The binder covered a sheet of strands on a secreted protein from Gammaproteobacteria, where a hydrophobic patch of leucines and isoleucines lay between polar and charged edges. All structures and outcomes described here are a structural model's predictions, plausible but untested by experiment.

Target sequence: MHRFALLAALSCPALATAADCTLPATLEQRRFTNLSDPLYAPDNPNAGRMVQVSFAGTRYTLDILGTDLRINGSYSYQRLARHIAEVQMVEDHPAGTARYTLLLACLGDHQGRFIYTQHDGPITPRQRQNSGRWTLQP

Starting minibinder, 70 residues: MSFHENFSREELYIIAKKLADQIVSTGNTDNEEENFDLLFSFFEEFGLTESISKEEILEIFIEYLKRKKR

Folding the sequences together gives this model.
Amino acid sequence: MHRFALLAALSCPALATAADCTLPATLEQRRFTNLSDPLYAPDNPNAGRMVQVSFAGTRYTLDILGTDLRINGSYSYQRLARHIAEVQMVEDHPAGTARYTLLLACLGDHQGRFIYTQHDGPITPRQRQNSGRWTLQP
Amino acid sequence: MSFHENFSREELYIIAKKLADQIVSTGNTDNEEENFDLLFSFFEEFGLTESISKEEILEIFIEYLKRKKR
């Protein structure tokens, strides 16, 4: 067995048929878990954080996991293409509003990657972008 | 798991244009080589460089810069 058949079996490409995906038409009643990559710490203060974000109407509620902090704001959502969408977020703060965008890309119907960009806010990070992974709760 | 098999070239161009605008307009640095390096690093991180070349991404970035200066 070990000397005759095994080399031919290794010629099969492993991932050519990955399932396609479609981002949802709306975020209404959906809950995301977002993990920001730690790669951009400390220049982006969101790096390494995990949050859960719930969307209802024109509002979102964001829970920072590992803390008791809950943040609220308004959002708009637009699919840019089949696999790409944009969420614009306006975050309520006592010191002033923060505005940021998540550029979403799906890997599956319930998971993918994002790129975060902060446009303005009361705190200016040294790097305004980070990246991460999102999952969509059932 | 890789993004590159699912994305059309039009979608890759959309990502590149959006990221170029976001990086340059937020003003992390005036050094456009550093801004391009950040843009390209996201494509590397997402595994997209098999589907669109560095040269193509650079052309999109340069085109963005030309339009911004009009």

The binder's first helix ran from E11, which hydrogen-bonded to the target's R82–H83 loop, to T26, beside target R128 and Q129. Its second helix set F42 and F46 against target I115. This design was the current lead at the outset, and each variant was built from, and compared with, the lead of the moment.

The first variant was E5D+I15N+F46L. E5 had touched target A16, I15 had rested on target I84, and F46 had covered target R113, I115 and S131. The variant was predicted to bind far worse. The model could not place it reliably, perhaps because a polar asparagine and a smaller leucine weakened the hydrophobic faces of both helices at once.

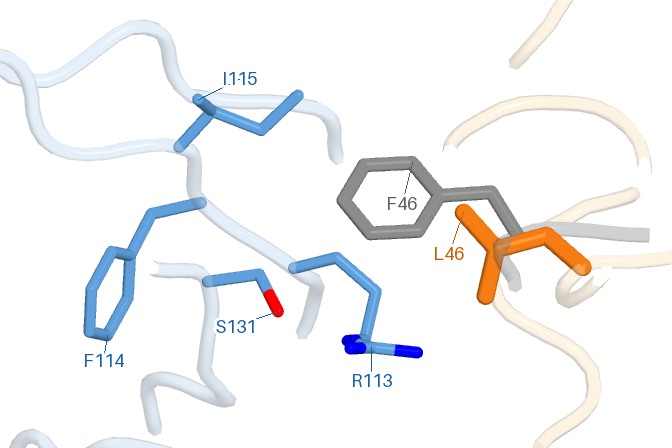
F46L overlaid on the earlier pose, with the old side chain gray, the new one orange, and target R113, I115 and S131 blue. Here and below, any dashes link polar atoms that lie close in one sampled model; a bond that most other predictions lack is treated as absent in the text.

In F3Y+K18Y+F42M, the swaps replaced F3 on target L107 and R113, K18 in its salt bridge to target E86, and F42 on target Y40, I115, Q129 and S131. By the model, this design was less likely to bind. Y18 offered target E86 a neutral hydrogen bond, while M42 reached only target I115 and Q129. Losing the charge pair and the broad ring may have outweighed Y3's new bond to target R133.

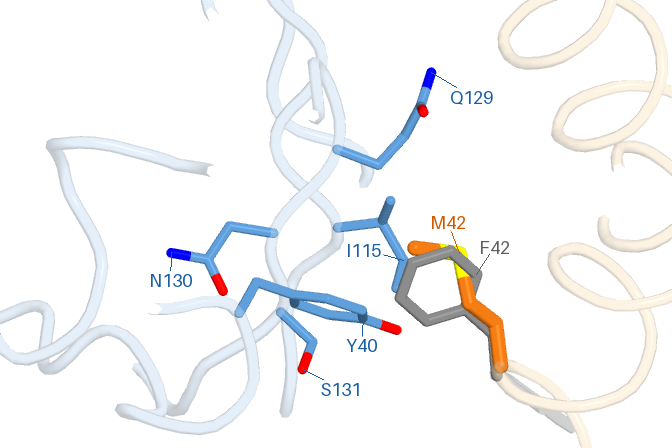
F42M beside target Y40, I115, Q129 and S131.

E11M+L38Q+F42Y altered the same ring, along with E11 at the target's R82–H83 loop and L38, which had grazed target Y40, Q127 and Q129. Predicted binding was far worse, and no trustworthy pose emerged. Methionine cannot reproduce glutamate's hydrogen bonds, making E11M a reasonable suspect, though the swaps were not separated.

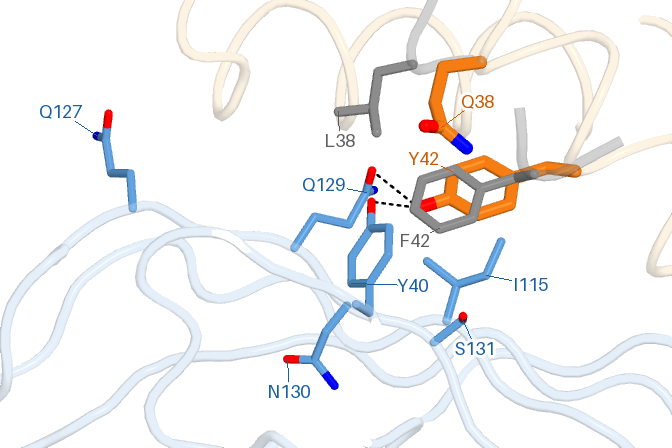
F42Y and L38Q with target Y40, I115, Q127 and Q129.

Next came F7L+T26L+F42Y. F7 had lain against target H83, I84 and A105, T26 had met target R128 and hydrogen-bonded to Q129, and F42 had sat over target I115 and its neighbors. This variant was predicted to bind better and became the current lead. L7 touched target H83 and L107, L26 spread across target T117, R128 and Q129, and Y42 added a hydrogen bond to target Q129 while retaining most of the ring's packing. Tyrosine plausibly suited this border between nonpolar and polar surface, and it seemed unlikely to have caused the previous setback alone.

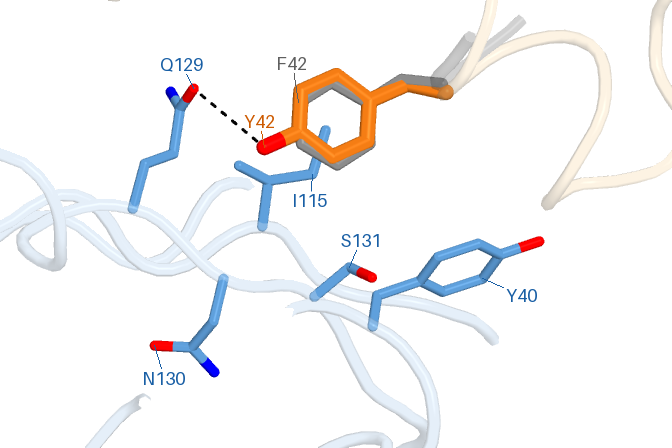
F42Y among target I115, Q129 and S131.

F3L+N6V+N31D changed the binder's loops. In the current lead, F3 and N31 had no stable partner, while N6 contacted target L107 and bonded through its backbone to target H83. The model judged the result more likely to bind, so all three swaps were carried forward. L3 settled against target L107 and R113, and V6 kept the backbone bond while leaning on target H83. D31 stayed off the interface, suggesting that the gain came from a better seated N-terminal loop, although binder L7 lost its contacts.

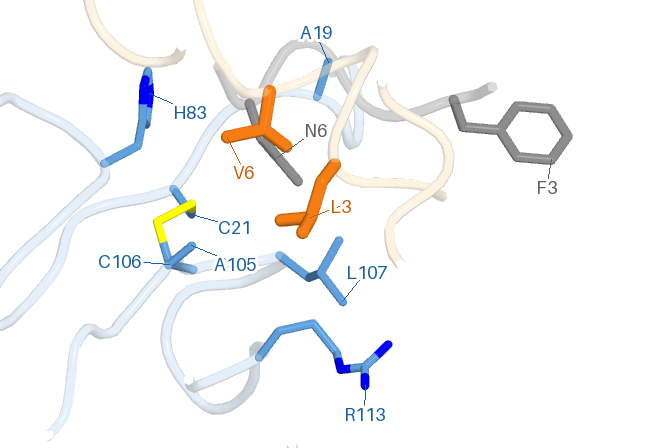
N6V and F3L near target H83, L107 and R113.

I15F+Q22N+I23T fell in the first helix, where I15 had touched target I84 and L103, Q22 had bonded to target T117 and Q129, and I23 had brushed the latter. Predicted binding was about the same, and the current lead stayed. F15 extended to target A105 and I115, and T23 bonded to target Q129, but the shorter N22 lost glutamine's hydrogen bonds. Gains and losses may have canceled.

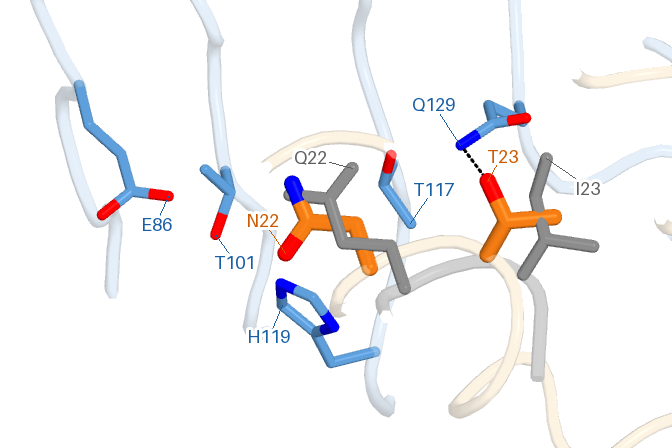
Q22N and I23T with target T117, H119 and Q129.

M1L+Q22H+L26H replaced the loosely engaged M1, the hydrogen-bonding Q22, and L26, by then resting on target T117 and Q127. The variant was far less likely to bind, by the model. L1 remained marginal, H22 met target T117 and H119 without hydrogen bonds, and H26 hardly reached the surface. The rigid, polar rings probably fitted this end of the site poorly.

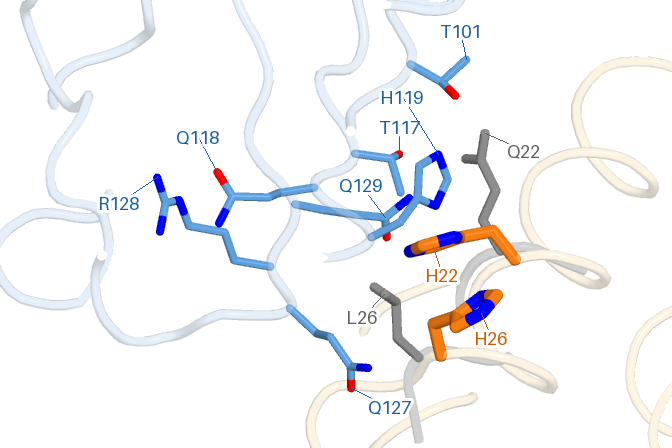
Q22H and L26H facing target T117, H119 and Q127.

Before the swaps E5L+E11L+I14L, E5 had no lasting contact, E11 held the target's R82–H83 loop, and I14 lay on target L80 and I84. The model predicted far worse binding. The binder shifted, leaving L11 touching only target A81 and L14 disengaged. As with methionine earlier, a hydrophobic residue at position 11 apparently could not replace a polar anchor.

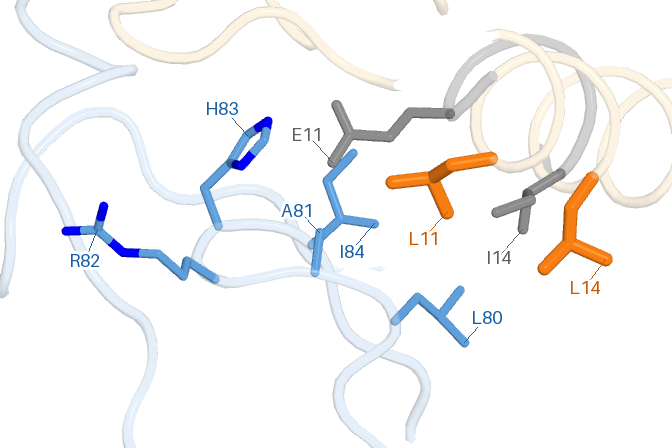
E11L and I14L beside target L80, R82, H83 and I84.

M1F+L38G+F46M exchanged two residues at the fringe of the interface, plus the F46 ring over target R113, I115 and S131. This combination was predicted to bind far worse. F1 found target A18, G38 touched nothing consistently, and M46 lost target S131. These modest changes did not explain so large a drop, though glycine, which favors flexibility, may have loosened the second helix.

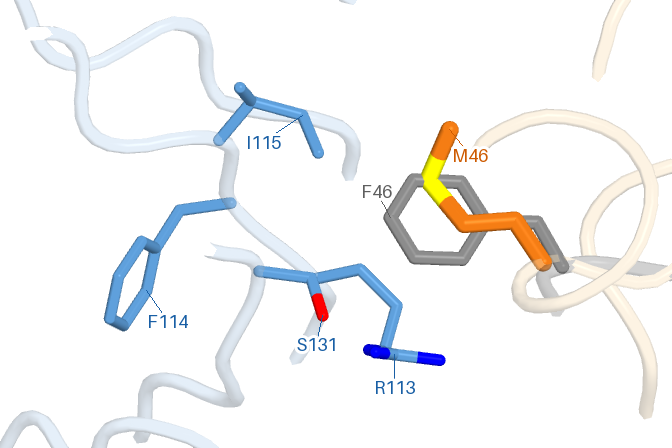
F46M against target R113, I115 and S131.

L38V+Y42F+F46Y moved a hydroxyl between the second helix's rings. Y42 had bonded to target Q129, which L38 skimmed, and F46 had packed against target I115. Binding became less likely, by the model. V38 reached target Q127 and F42 packed broadly, but the ring's hydrogen bond vanished and Y46 lost target I115. A hydroxyl thus seemed more useful at position 42 than at 46.

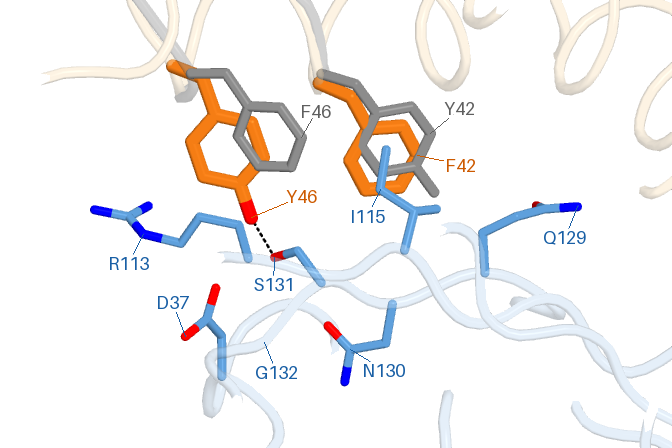
Y42F and F46Y with target R113, I115, Q129 and S131.

With M1L+E11D+L26Y, the outgoing residues were M1, faintly touching target A19 and L107, E11 on the target's R82–H83 loop, and L26 on target T117 and Q127. The design was predicted to bind worse. L1 packed more closely and Y26 met target H119 and Q127, while D11 kept a bond to target H83 but lost those to the loop's backbone. Aspartate preserved the charge yet was probably too short.

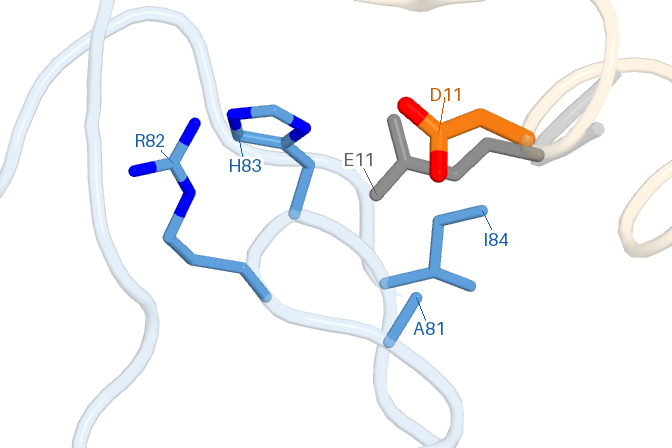
E11D near target R82, H83 and I84.

K18E+L19I+E45Q involved K18's salt bridge to target E86, L19's packing on target L103 and I115, and E45's bonds to target Y40 and S131. The model rated it far less likely to bind. E18 faced the like charge of target E86, I19 lost target L103, and Q45 held only target Y40. Any relief from removing a negative charge near target D37 was presumably overwhelmed by the new repulsion and lost contacts.

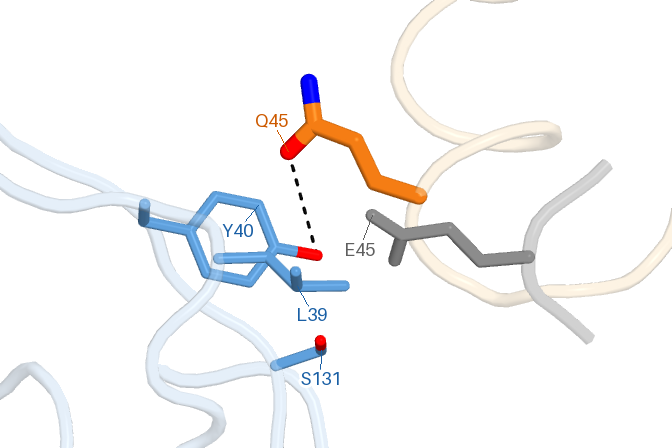
E45Q beside target L39, Y40 and S131.

E5F+L26T+N28Q took L26 off target T117 and Q127 and replaced the unengaged E5 and lightly engaged N28. Its predicted binding was worse. F5 skimmed the target, Q28 bonded to the backbone of target R128, and the restored T26 touched only that arginine. This hinted that leucine at position 26 had contributed to the earlier gain.

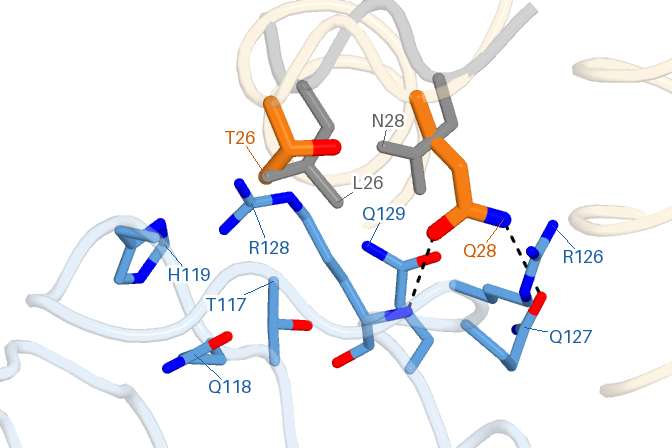
L26T and N28Q with target T117, Q127 and R128.

In L3K+E11R+F46L, the old residues had held target L107 and R113 (L3), the target's R82–H83 loop (E11), and the patch around target I115 (F46). The variant was predicted to bind far worse, with no dependable placement. New positive charges near the target's arginines could have been repelled, and leucine again removed the ring at position 46.

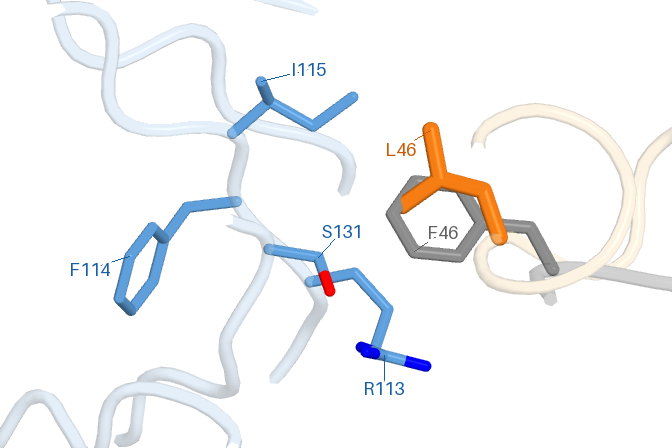
F46L superimposed on the earlier pose, with target R113, I115 and S131.

E5W+L19E+N28Y replaced L19, which had sat on target L103 and I115, and two loop residues with little or no contact. By the model, it was less likely to bind. W5 found target L15, and Y28 lay along target Q127 to Q129. E19 kept leucine's partners and bonded to target Q129, but burying a charge on hydrophobic surface probably cost more than the extra contacts repaid.

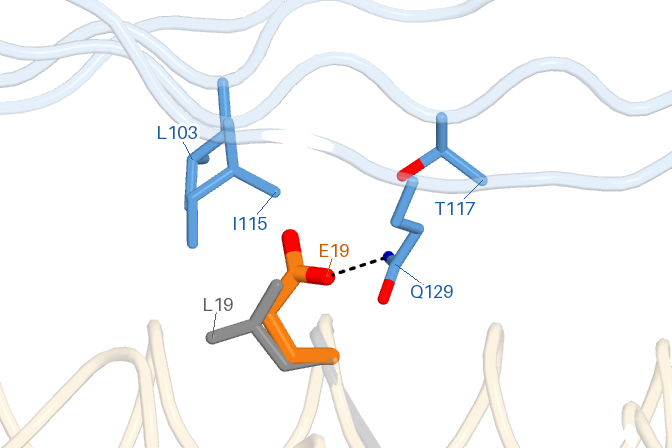
L19E over target L103, I115 and Q129.

V6T+L19W+Q22E changed V6 at target H83, L19 on the hydrophobic patch, and Q22 between target T117 and Q129. Far worse binding was predicted. T6 lost the backbone bond, and E22 gave up glutamine's bonds while bringing a negative charge near target E86. W19 still touched target L103 and I115, though its bulk may have disturbed the second helix, which lost contacts with target Y40 and S131.

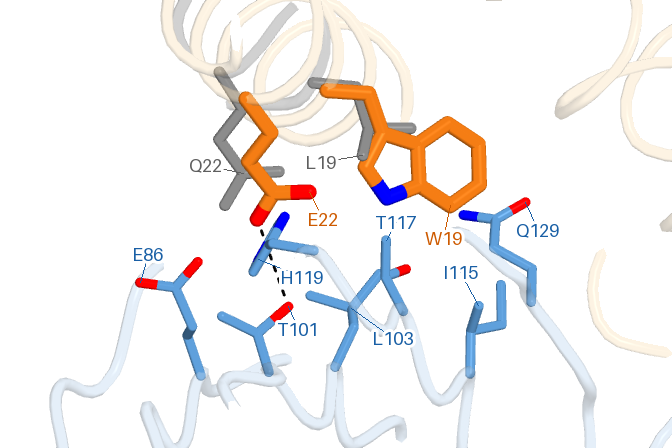
Q22E and L19W near target E86, L103 and I115, with the old binder overlaid on the new pose.

S2A+E11Q+L19K swapped S2, which had grazed target L107, together with the loop-holding E11 and L19 on target L103 and I115. This design was far less likely to bind, by the model. In a shifted pose, Q11 bonded to the backbone of target H83 and C106, and K19 traded its packing for a bond to target Q129. Neither charge appeared to suit position 19, although the altered anchor may have shared the blame.

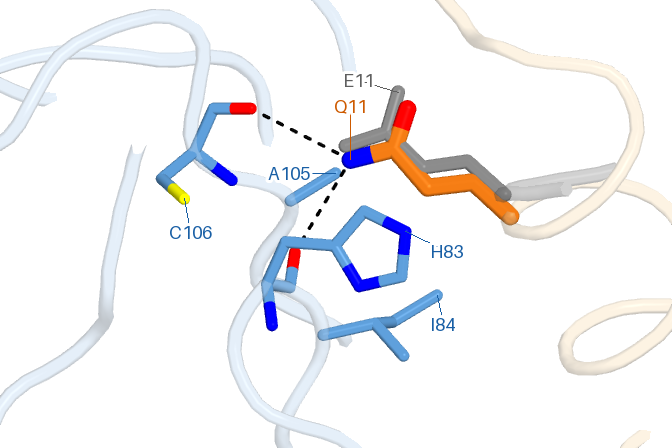
E11Q with target H83, I84 and C106, with the old binder overlaid on the new pose.

L3I+L26F+N28L replaced L3 on target L107 and R113, L26 on target T117 and Q127, and N28 at the edge of target Q127 and R128. It was predicted to bind far worse. I3 lost target R113, F26 exchanged target Q127 for H119, and L28 made no lasting contact, while binder E45 lost its bond to target Y40. Side-chain shape may have mattered, but the contacts only partly explained the size of the drop.

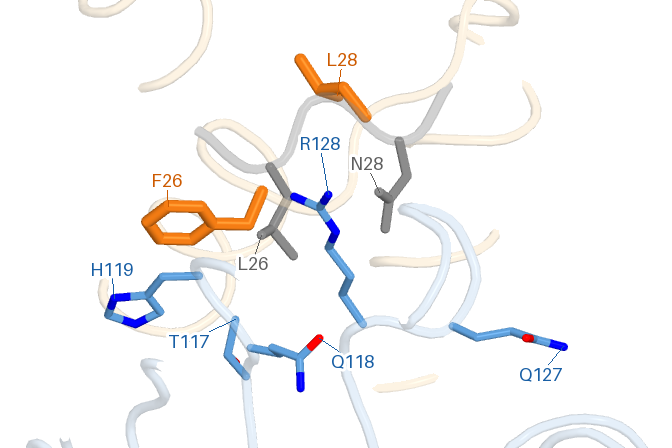
L26F and N28L beside target T117, H119 and Q127.

The best design overall was the fifth variant, which carried F3L+N6V+F7L+T26L+N31D+F42Y. It had a confidently modelled interface and was predicted to bind better than the start.

Final sequence: MSLHEVLSREELYIIAKKLADQIVSLGNTDDEEENFDLLFSYFEEFGLTESISKEEILEIFIEYLKRKKR

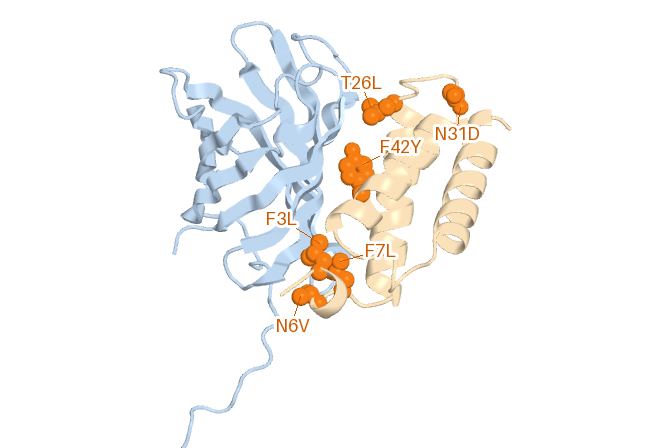
The final complex, with the target pale blue, the binder pale orange, and side chains that differ from the start as orange spheres.

For this target, the predictions favored a hydrophobic center held between precisely placed polar groups, although no swap was tested alone. On the binder's first helix, that meant glutamate at 11 for the target's R82–H83 loop, lysine at 18 opposite target E86, and a neutral amide at 22 near target T117. Aliphatic residues at 14, 15 and 19 covered target L80, I84, L103 and I115, with phenylalanine apparently tolerated at 15, and leucine was preferred at 26. On the second helix, the model favored tyrosine at 42 for target Q129, glutamate at 45 for target Y40 and S131, and phenylalanine at 46 over target I115. Leucine at 3 and valine at 6 seated the binder's N-terminal loop.

The predictions argued against shortening or neutralizing binder E11, putting a charge at 19, placing acids near target E86, or giving up the ring at 46. Large side chains on the outer loops sometimes added contacts, but never made up for disturbing these central positions.